The target is a restriction system protein from Alphaproteobacteria, possibly a single domain of it.

Target sequence: MAIRDVQTLMLPVLREAAADEVRIGDVVERLTNNFHLTSEERSHLLPSGRQTTFANRVHWAKSYLGKAGIVELTRRAHFRITARGREVLAQPPDRIDIKYLTRFPEF

Starting binder sequence: QLSEQEGINIIEDMDPTEEFQDYIDSPGKYDVSGLSEEDLQKLASLAKILQAGEESEEETEEKKKIRLFVYALLFQALIKLLKKNQ

The predicted pose of the binder on its target:
């Protein structure tokens, strides 16, 4: 299942930020629940042992969106959707991937 | 030559935390367009050294800031390289 791939997570992350400012850790928790990750998937760690693989993918998905101007940092670990992000959600692609992001000059 | 998947794998090997989100824009307008694929591999190797060596409780606040800056620089440089290959 590709659900843990950074490029499959960008659209879900954007949707979580659409209504109001969100904290990245809360987005990780919400998406973990929304995708019904198994106990094994929830606990799978990167080689460093400091972060779960899923949390890592969510953090990078947000980072890509931020670089493209689709979300913006508001305060420590918090972000919100931008006007550009709302335009993306008005006509969303099947997924937001790196190729899609290249359309934006900030990316 | 770095493929798109190899670039993505480099990013996925870095282990940022919520703190990295505060550093993602720290390079500002630093010009990464002159960095070669070899330079990116060197930066990725440095990032792994900083992450592994400093995770064993040797990391000072200064070393942590350097590590997070290197992550942000590598991220910015990888994005520019991947865009050139599109």
């Amino acid at each position: 299942m590709a659900i843990r791939d950074v490029q499959t997570l960008m659209l879900p992350v954007l949707r979580e930020a659409a209504a109001d400012e969100v904290r990245i850790g809360d987005v990780v928790e919400r998406l973990t629940n929304n995708f019904h990750l198994t106990s094994e998937e929830r606990s799978h760690l990167l080689p460093s042992g400091r972060q779960t693989t899923f949390a890592n993918r969510v953090h990078w998905a947000k980072s890509y969106l931020g670089k493209a101007g689709i979300v913006e940092l508001t305060r420590r670990a918090h972000f919100r959707i931008t006007a550009r992000g709302r335009e993306v959600l008005a006509q969303p692609p099947d997924r937001i991937d790196i190729k899609y992001l290249t359309r934006f000059p900030e990316f | 030559q770095l493929s798109e998947q190899e670039g993505i794998n480099i990013i996925e090997d870095m282990d940022p935390t919520e703190e990295f989100q505060d550093y993602i824009d720290s390079p500002g307008k630093y010009d990464v367009s002159g960095l070669s694929e070899e330079d990116l591999q060197k930066l990725a190797s440095l990032a792994k050294i900083l992450q592994a060596g400093e995770e064993s409780e040797e990391e000072t606040e200064e070393k942590k800031k350097i590590r997070l800056f290197v992550y942000a620089l590598l991220f910015q440089a990888l994005i520019k390289l991947l865009k050139k290959n599109q």

Every complex described here was modeled, and every binding outcome is a prediction from those models rather than a measurement.

## Design 1: Arg67→Tyr

The starting binder served as the first working design. Arg67→Tyr changed a helix 4 residue that had no consistent contact with the target.

Predicted binding was weaker, and the substitution was dropped. The model could not place the variant reliably, so contacts offered no explanation.

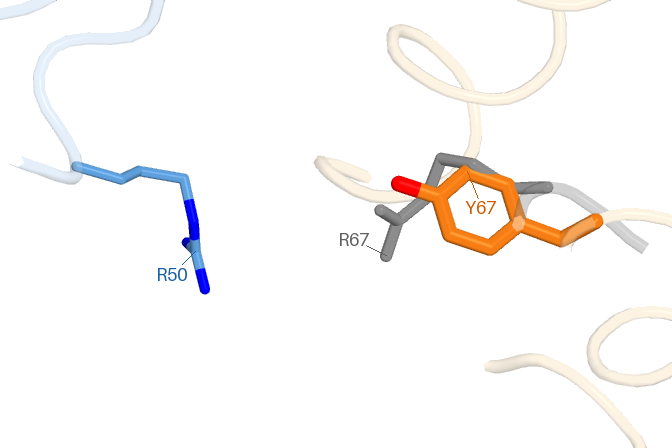
Binder Arg67→Tyr near target Arg50, with the old side chain gray, the new one orange and target residues blue. Each close-up shows one of several predicted models, with close polar atoms joined by dashes; a bond that most other predictions lack is treated as absent in the text.

## Design 2: Gly7→Ile, Asp13→Asn, Ala52→Gly

Binder Gly7 and Asp13 lay in helix 1 and Ala52 in a loop. None touched the target consistently.

The calculation favored this combination, which became the working design. The new residues also stayed off the target. Elsewhere, the backbones of binder Met14 and Gln51 gained hydrogen bonds to target Trp60 and Arg50, respectively, while binder Ile24 left target Ser63. The benefit was probably indirect and could not be assigned to one substitution.

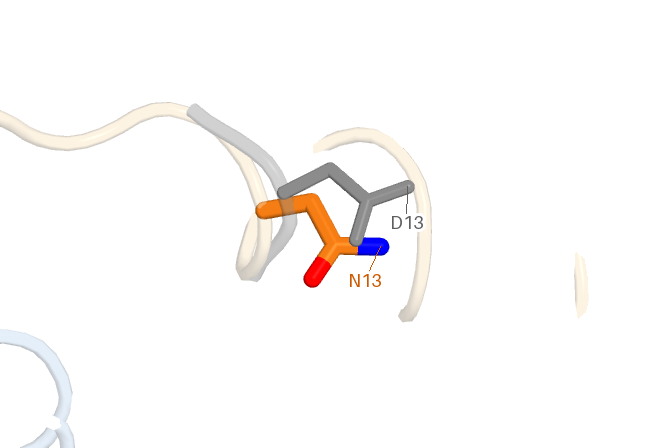
Binder Asp13→Asn, with no target residue close enough to show.

## Design 3: Asp15→Glu, Pro16→Met, Glu18→Asp

In the loop after helix 1, binder Asp15 touched target Leu46, hydrogen-bonded to Ser48 and formed a salt bridge with Arg50. Binder Pro16 rested on target Trp60, and Glu18 in helix 2 paired with target Arg23 and touched Ala77.

The variant scored about level with the working design and was not adopted. Glu15 kept the aspartate's partners, and Met16 spread across target His59, Trp60 and Ser63, its backbone bonding to Asn56. The shorter Asp18 lost the Arg23 salt bridge and only grazed target Arg76. Gains and losses may have canceled.

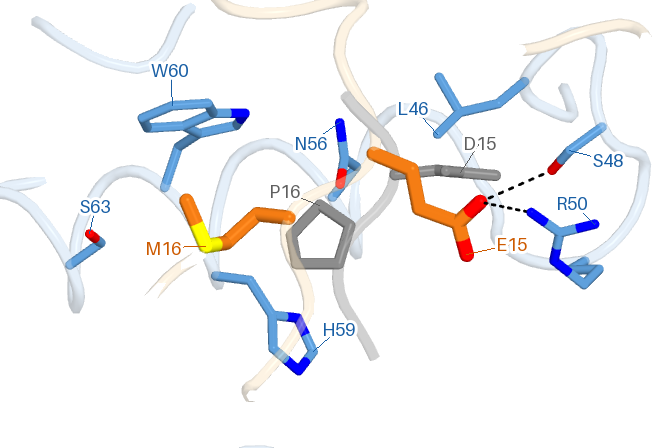
Binder Asp15→Glu and Pro16→Met with target Leu46, Ser48, Arg50, Asn56, His59, Trp60 and Ser63.

## Design 4: Ile11→Tyr, Leu82→Ile, Lys83→Arg

Binder Ile11 in helix 1 lay against target Trp60 and Tyr64, with a hydrogen bond from its backbone to Trp60. In helix 4, Leu82 touched target Ile98, and Lys83 lay along target Phe107 and bonded to its backbone.

The set was strongly disfavored and discarded. No dependable binding arrangement emerged. Extra bulk or altered branching may have disturbed these patches, but the effects could not be separated.

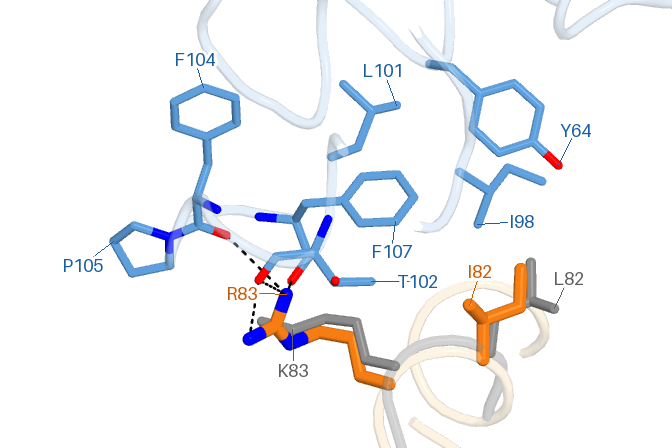
Binder Lys83→Arg and Leu82→Ile near target Tyr64, Ile98, Thr102 and Phe107.

## Design 5: Asp15→Gly, Asp25→Leu, Leu50→Gly

Binder Asp15 engaged target Leu46, Ser48 and Arg50. Asp25 in helix 2 formed a salt bridge with target Lys62 and touched Leu73, while Leu50 in helix 3 had no regular target partner.

Predicted binding was much weaker, so the working design stood. The variant's position on the target was uncertain. Removing acids that faced positive charges was one plausible cause, and placing flexible glycine within a helix was another.

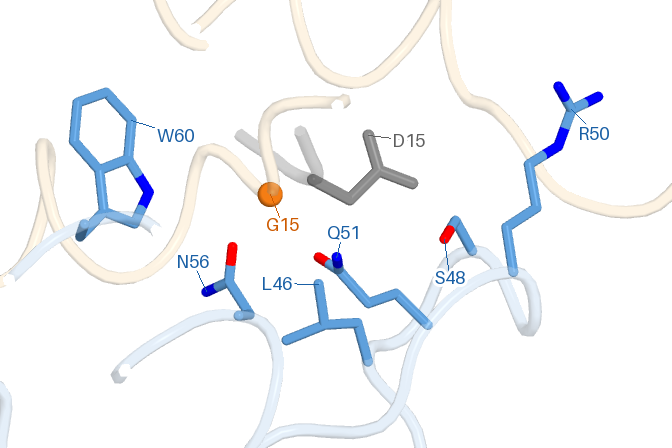
Binder Asp15→Gly with target Leu46, Ser48, Arg50, Gln51, Asn56 and Trp60.

## Design 6: Leu50→Ala, Phe75→Ile

Binder Leu50 made no lasting target contact, whereas Phe75 in helix 4 nestled against target Trp60, Ser63 and Tyr64.

This pair scored far below the working design and was set aside, with no convincing complex to inspect. Isoleucine may have covered the aromatic patch less well than a flat ring, though shrinking Leu50 could also have loosened the binder's fold.

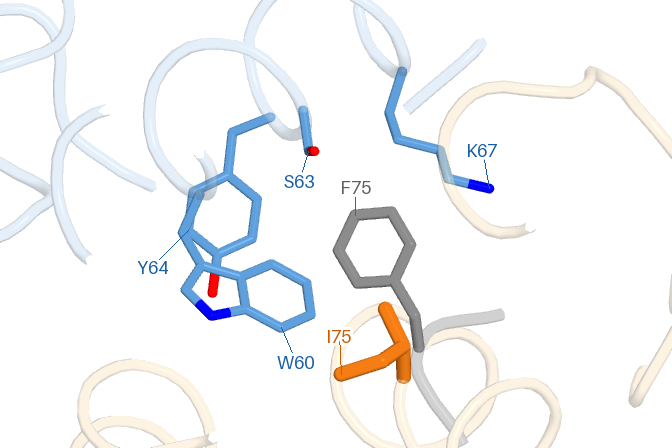
Binder Phe75→Ile with target Trp60, Ser63, Tyr64 and Lys67.

## Design 7: Asp15→Leu

This substitution alone replaced the binder aspartate that touched target Leu46 and made polar bonds to Ser48 and Arg50.

It was expected to hurt binding and was not kept. Leu15 leaned on target Arg50 and Gln51 but made neither polar bond, and binder Glu18 lost its salt bridge to target Arg23. Leucine has a similar shape to aspartate but lacks the carboxylate, suggesting that this site preferred an acid. That fitted the tolerance of glutamate in design 3.

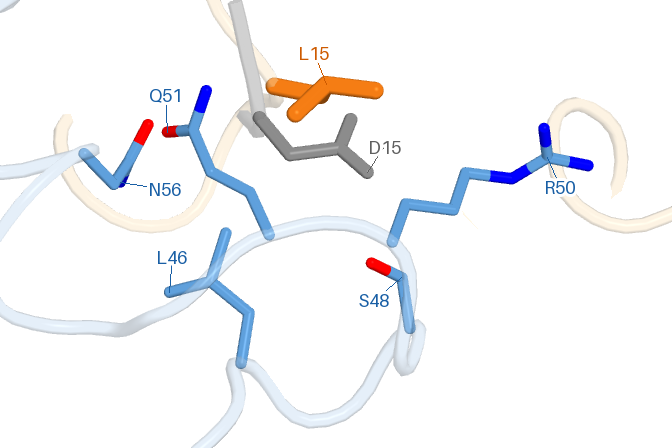
Binder Asp15→Leu with target Leu46, Ser48, Arg50, Gln51 and Asn56.

## Design 8: Glu18→Trp, Lys83→Val, Gln86→Thr

Binder Glu18 paired with target Arg23 and touched Ala77. Lys83 held target Phe107, and the terminal Gln86 rested against target Thr102.

The calculation went heavily against the variant, which was rejected. Its placement was unreliable, but tryptophan could not supply Glu18's charge, nor valine Lys83's side-chain hydrogen bond. Either loss might have contributed.

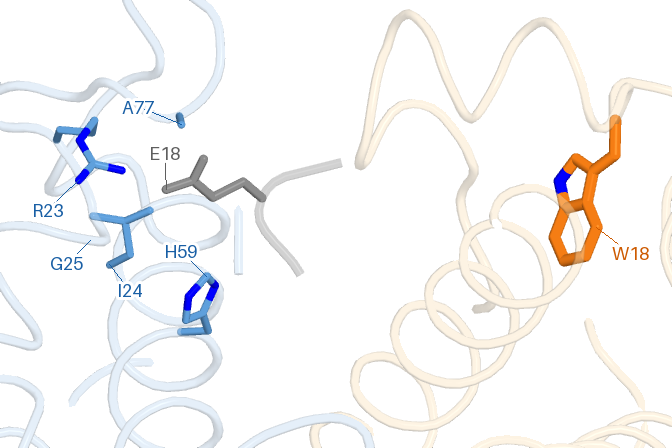
Binder Glu18→Trp, laid onto the earlier design's pose, with target Arg23, Ile24, Gly25, His59 and Ala77.

## Design 9: Glu4→Ile, Arg67→Lys, Leu82→Asn

Binder Glu4 in helix 1 brushed target Ile98, against which binder Leu82 also sat. Binder Arg67 now lay near the similarly charged target Arg50.

These substitutions were expected to hurt considerably and were abandoned. The model gave no trustworthy contacts. Polar asparagine was plausibly a poor partner for hydrophobic Ile98, although it was not tested alone.

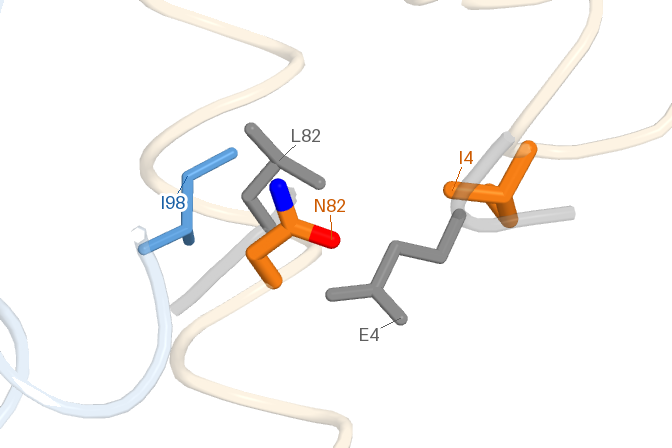
Binder Leu82→Asn and Glu4→Ile with target Ile98.

## Design 10: Ile11→Trp, Glu19→Leu, Lys83→Arg

Binder Ile11 contacted target Trp60 and Tyr64, Glu19 in helix 2 skimmed target Arg76, and Lys83 bonded to the backbone of target Phe107.

Predicted binding fell sharply, leaving the working design in place. No clear docking arrangement was found. Like design 4, this variant combined an aromatic residue at position 11 with Arg83, so either could have been responsible.

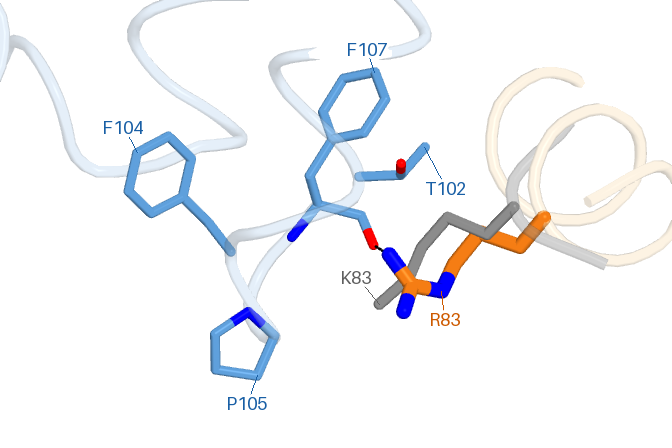
Binder Lys83→Arg with target Thr102, Phe104, Pro105 and Phe107.

## Design 11: Glu12→Asp, Glu19→Ile, Phe20→Tyr

Binder Glu12 in helix 1 touched target Val6 and bonded through its backbone to Asn56. In helix 2, Glu19 lightly contacted target Arg76, and Phe20 pressed against target Trp60.

The variant scored far below the working design and went no further. Its complex was too uncertain to interpret. The shorter acid, the lost charge or a hydroxyl added beside Trp60 might each have mattered.

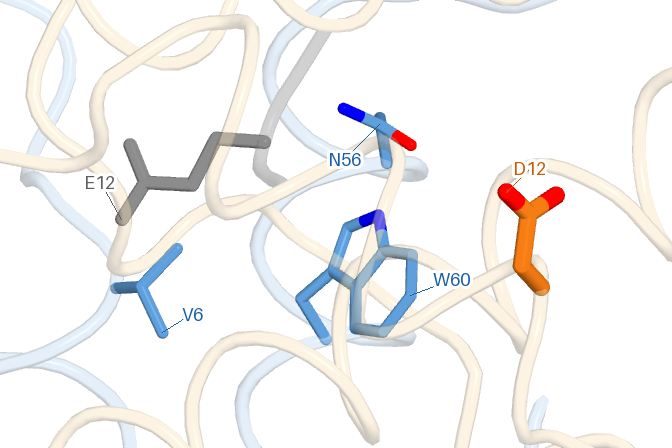
Binder Glu12→Asp, laid onto the earlier design's pose, with target Val6, Asn56 and Trp60.

## Design 12: Ile11→Arg

Binder Ile11 sat against target Trp60 and Tyr64, its backbone hydrogen-bonded to Trp60.

Predicted binding was stronger with arginine, and this became the working design. Arg11 preserved those contacts, reached target Val6 and added a hydrogen bond to Tyr64. Nearby, binder Pro16 gained a backbone bond to target His59, while binder Ile8 left target Ile98. Arginine probably suited the site because its flexible hydrocarbon stem could lie along the rings while its polar tip bonded. The rigid aromatics tried earlier may have fitted less easily.

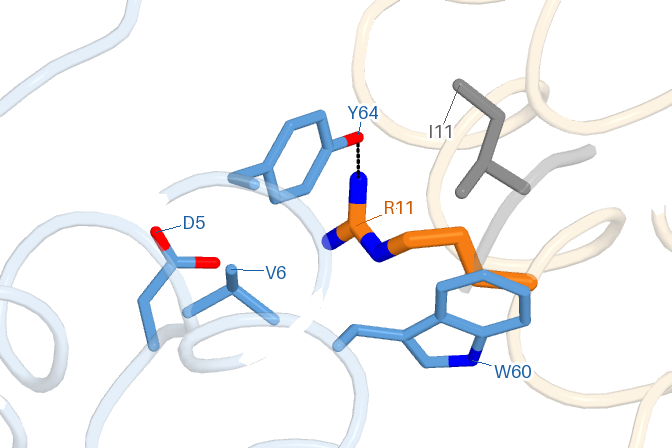
Binder Ile11→Arg with target Asp5, Val6, Trp60 and Tyr64.

## Design 13: Met14→Ile

Binder Met14, in the loop after helix 1, lay on target Trp60 and made a backbone hydrogen bond to Asn56.

The substitution was disfavored, so methionine stayed. Ile14 kept both contacts, but binder Pro16 lost its bond to target His59, and binder Asp22 lost a salt bridge to target Arg76. Branching close to the backbone may have shifted the loop and the helix after it.

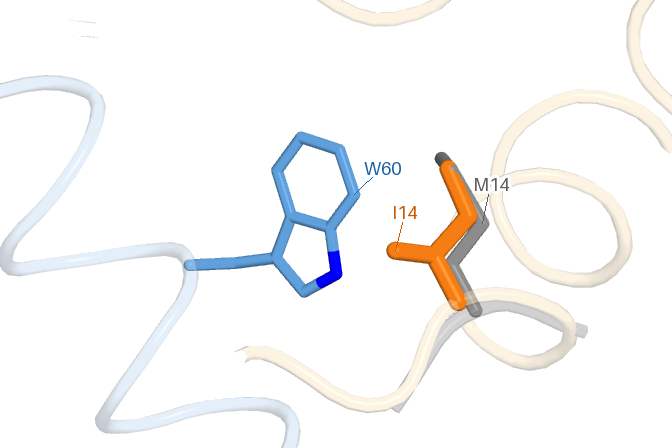
Binder Met14→Ile with target Trp60.

## Design 14: Gln21→Phe, Phe75→Lys

Binder Gln21 in helix 2 hydrogen-bonded to target Lys62, Ser63 and the backbone of His59. Binder Phe75 covered target Trp60, Ser63, Tyr64 and Lys67.

The pair was strongly disfavored and was not retained. Phe21 lay against target His59, Trp60 and Ser63 without glutamine's hydrogen bonds. Lys75 touched Trp60 and bonded to Ser63, but no longer reached Tyr64 or Lys67. Both sites probably received unsuitable chemistry, with a ring replacing a polar amide and a charge replacing a ring.

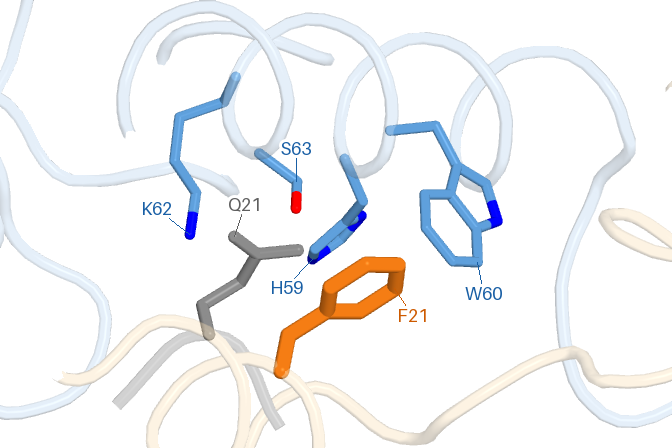
Binder Gln21→Phe with target His59, Trp60, Lys62 and Ser63.

## Design 15: Thr17→Asn, Leu35→Ile

Both binder residues lay in loops. Thr17 grazed target Gln51 and His59, and Leu35 had no persistent target contact.

The variant scored above the working design and replaced it. Asn17 only brushed His59, and Ile35 stayed off the target. Binder Pro16 gained a backbone bond to target Gln51, and binder Lys83 reached target Thr102. A subtle repositioning may have helped, but neither substitution could be credited alone.

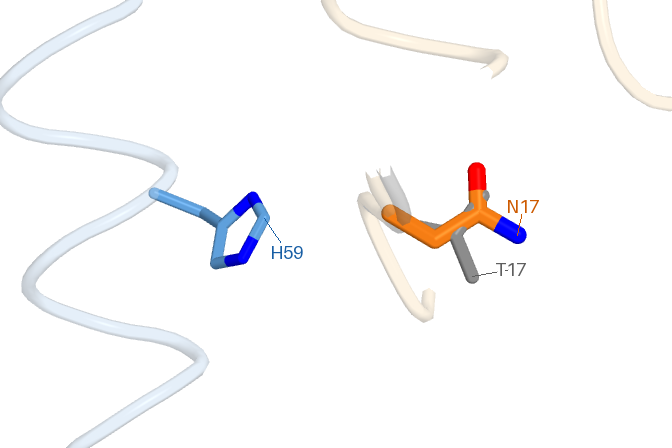
Binder Thr17→Asn with target His59.

## Design 16: Ile8→Val

Binder Ile8 in helix 1 no longer had a consistent target partner.

Predicted binding was essentially unchanged, and isoleucine was retained. Val8 made no regular contact either, which probably explained why trimming the side chain mattered little.

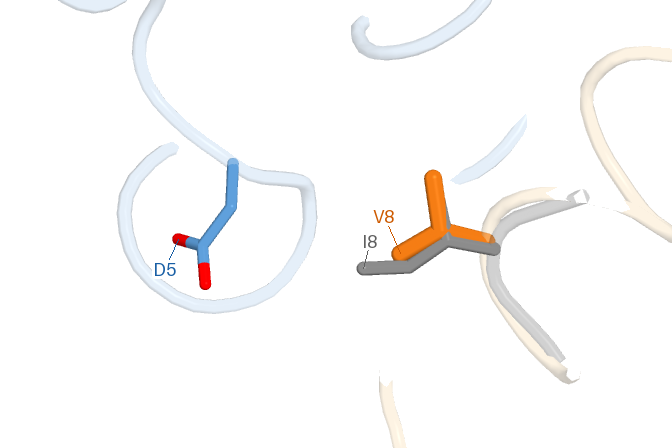
Binder Ile8→Val near target Asp5.

## What the predictions favor

Design 15 was the best overall, carrying Gly7→Ile, Ile11→Arg, Asp13→Asn, Thr17→Asn, Leu35→Ile and Ala52→Gly. It scored far above the starting binder, and its interface was modeled with confidence.

Final binder sequence: QLSEQEIINIRENMDPNEEFQDYIDSPGKYDVSGISEEDLQKLASLAKILQGGEESEEETEEKKKIRLFVYALLFQALIKLLKKNQ

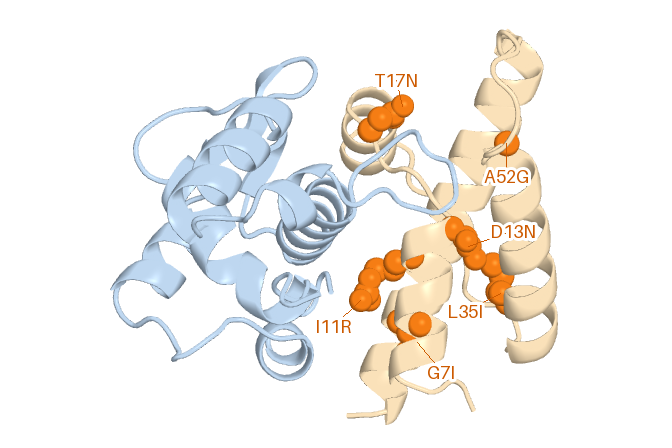
The final complex, with the target pale blue, the binder pale orange and side chains that differ from the start as orange spheres.

The predictions favored surrounding target Trp60 with binder Arg11, Met14, Pro16, Phe20 and Phe75. Single substitutions gave the clearest guidance: long, polar-tipped arginine over isoleucine at position 11, unbranched methionine over isoleucine at 14, and aspartate over leucine at 15, beside target Ser48.

Around this center, the favored model placed binder acids Glu12, Glu18 and Asp25 against target Arg57, Arg23 and Lys62, respectively, and the amide of binder Gln21 among target His59, Lys62 and Ser63. Along helix 4, hydrophobic Phe75 and Ile79 covered target Tyr64, Leu82 met target Ile98, and Lys83 held target Phe107.

The calculations argued against replacing Asp15 with a hydrophobic residue, branching at position 14 or placing tyrosine at 67. More tentatively, since the substitutions came in groups, they disfavored aromatics at binder positions 11, 18 and 21, smaller residues at 50, and replacing Phe75, Leu82 or Lys83.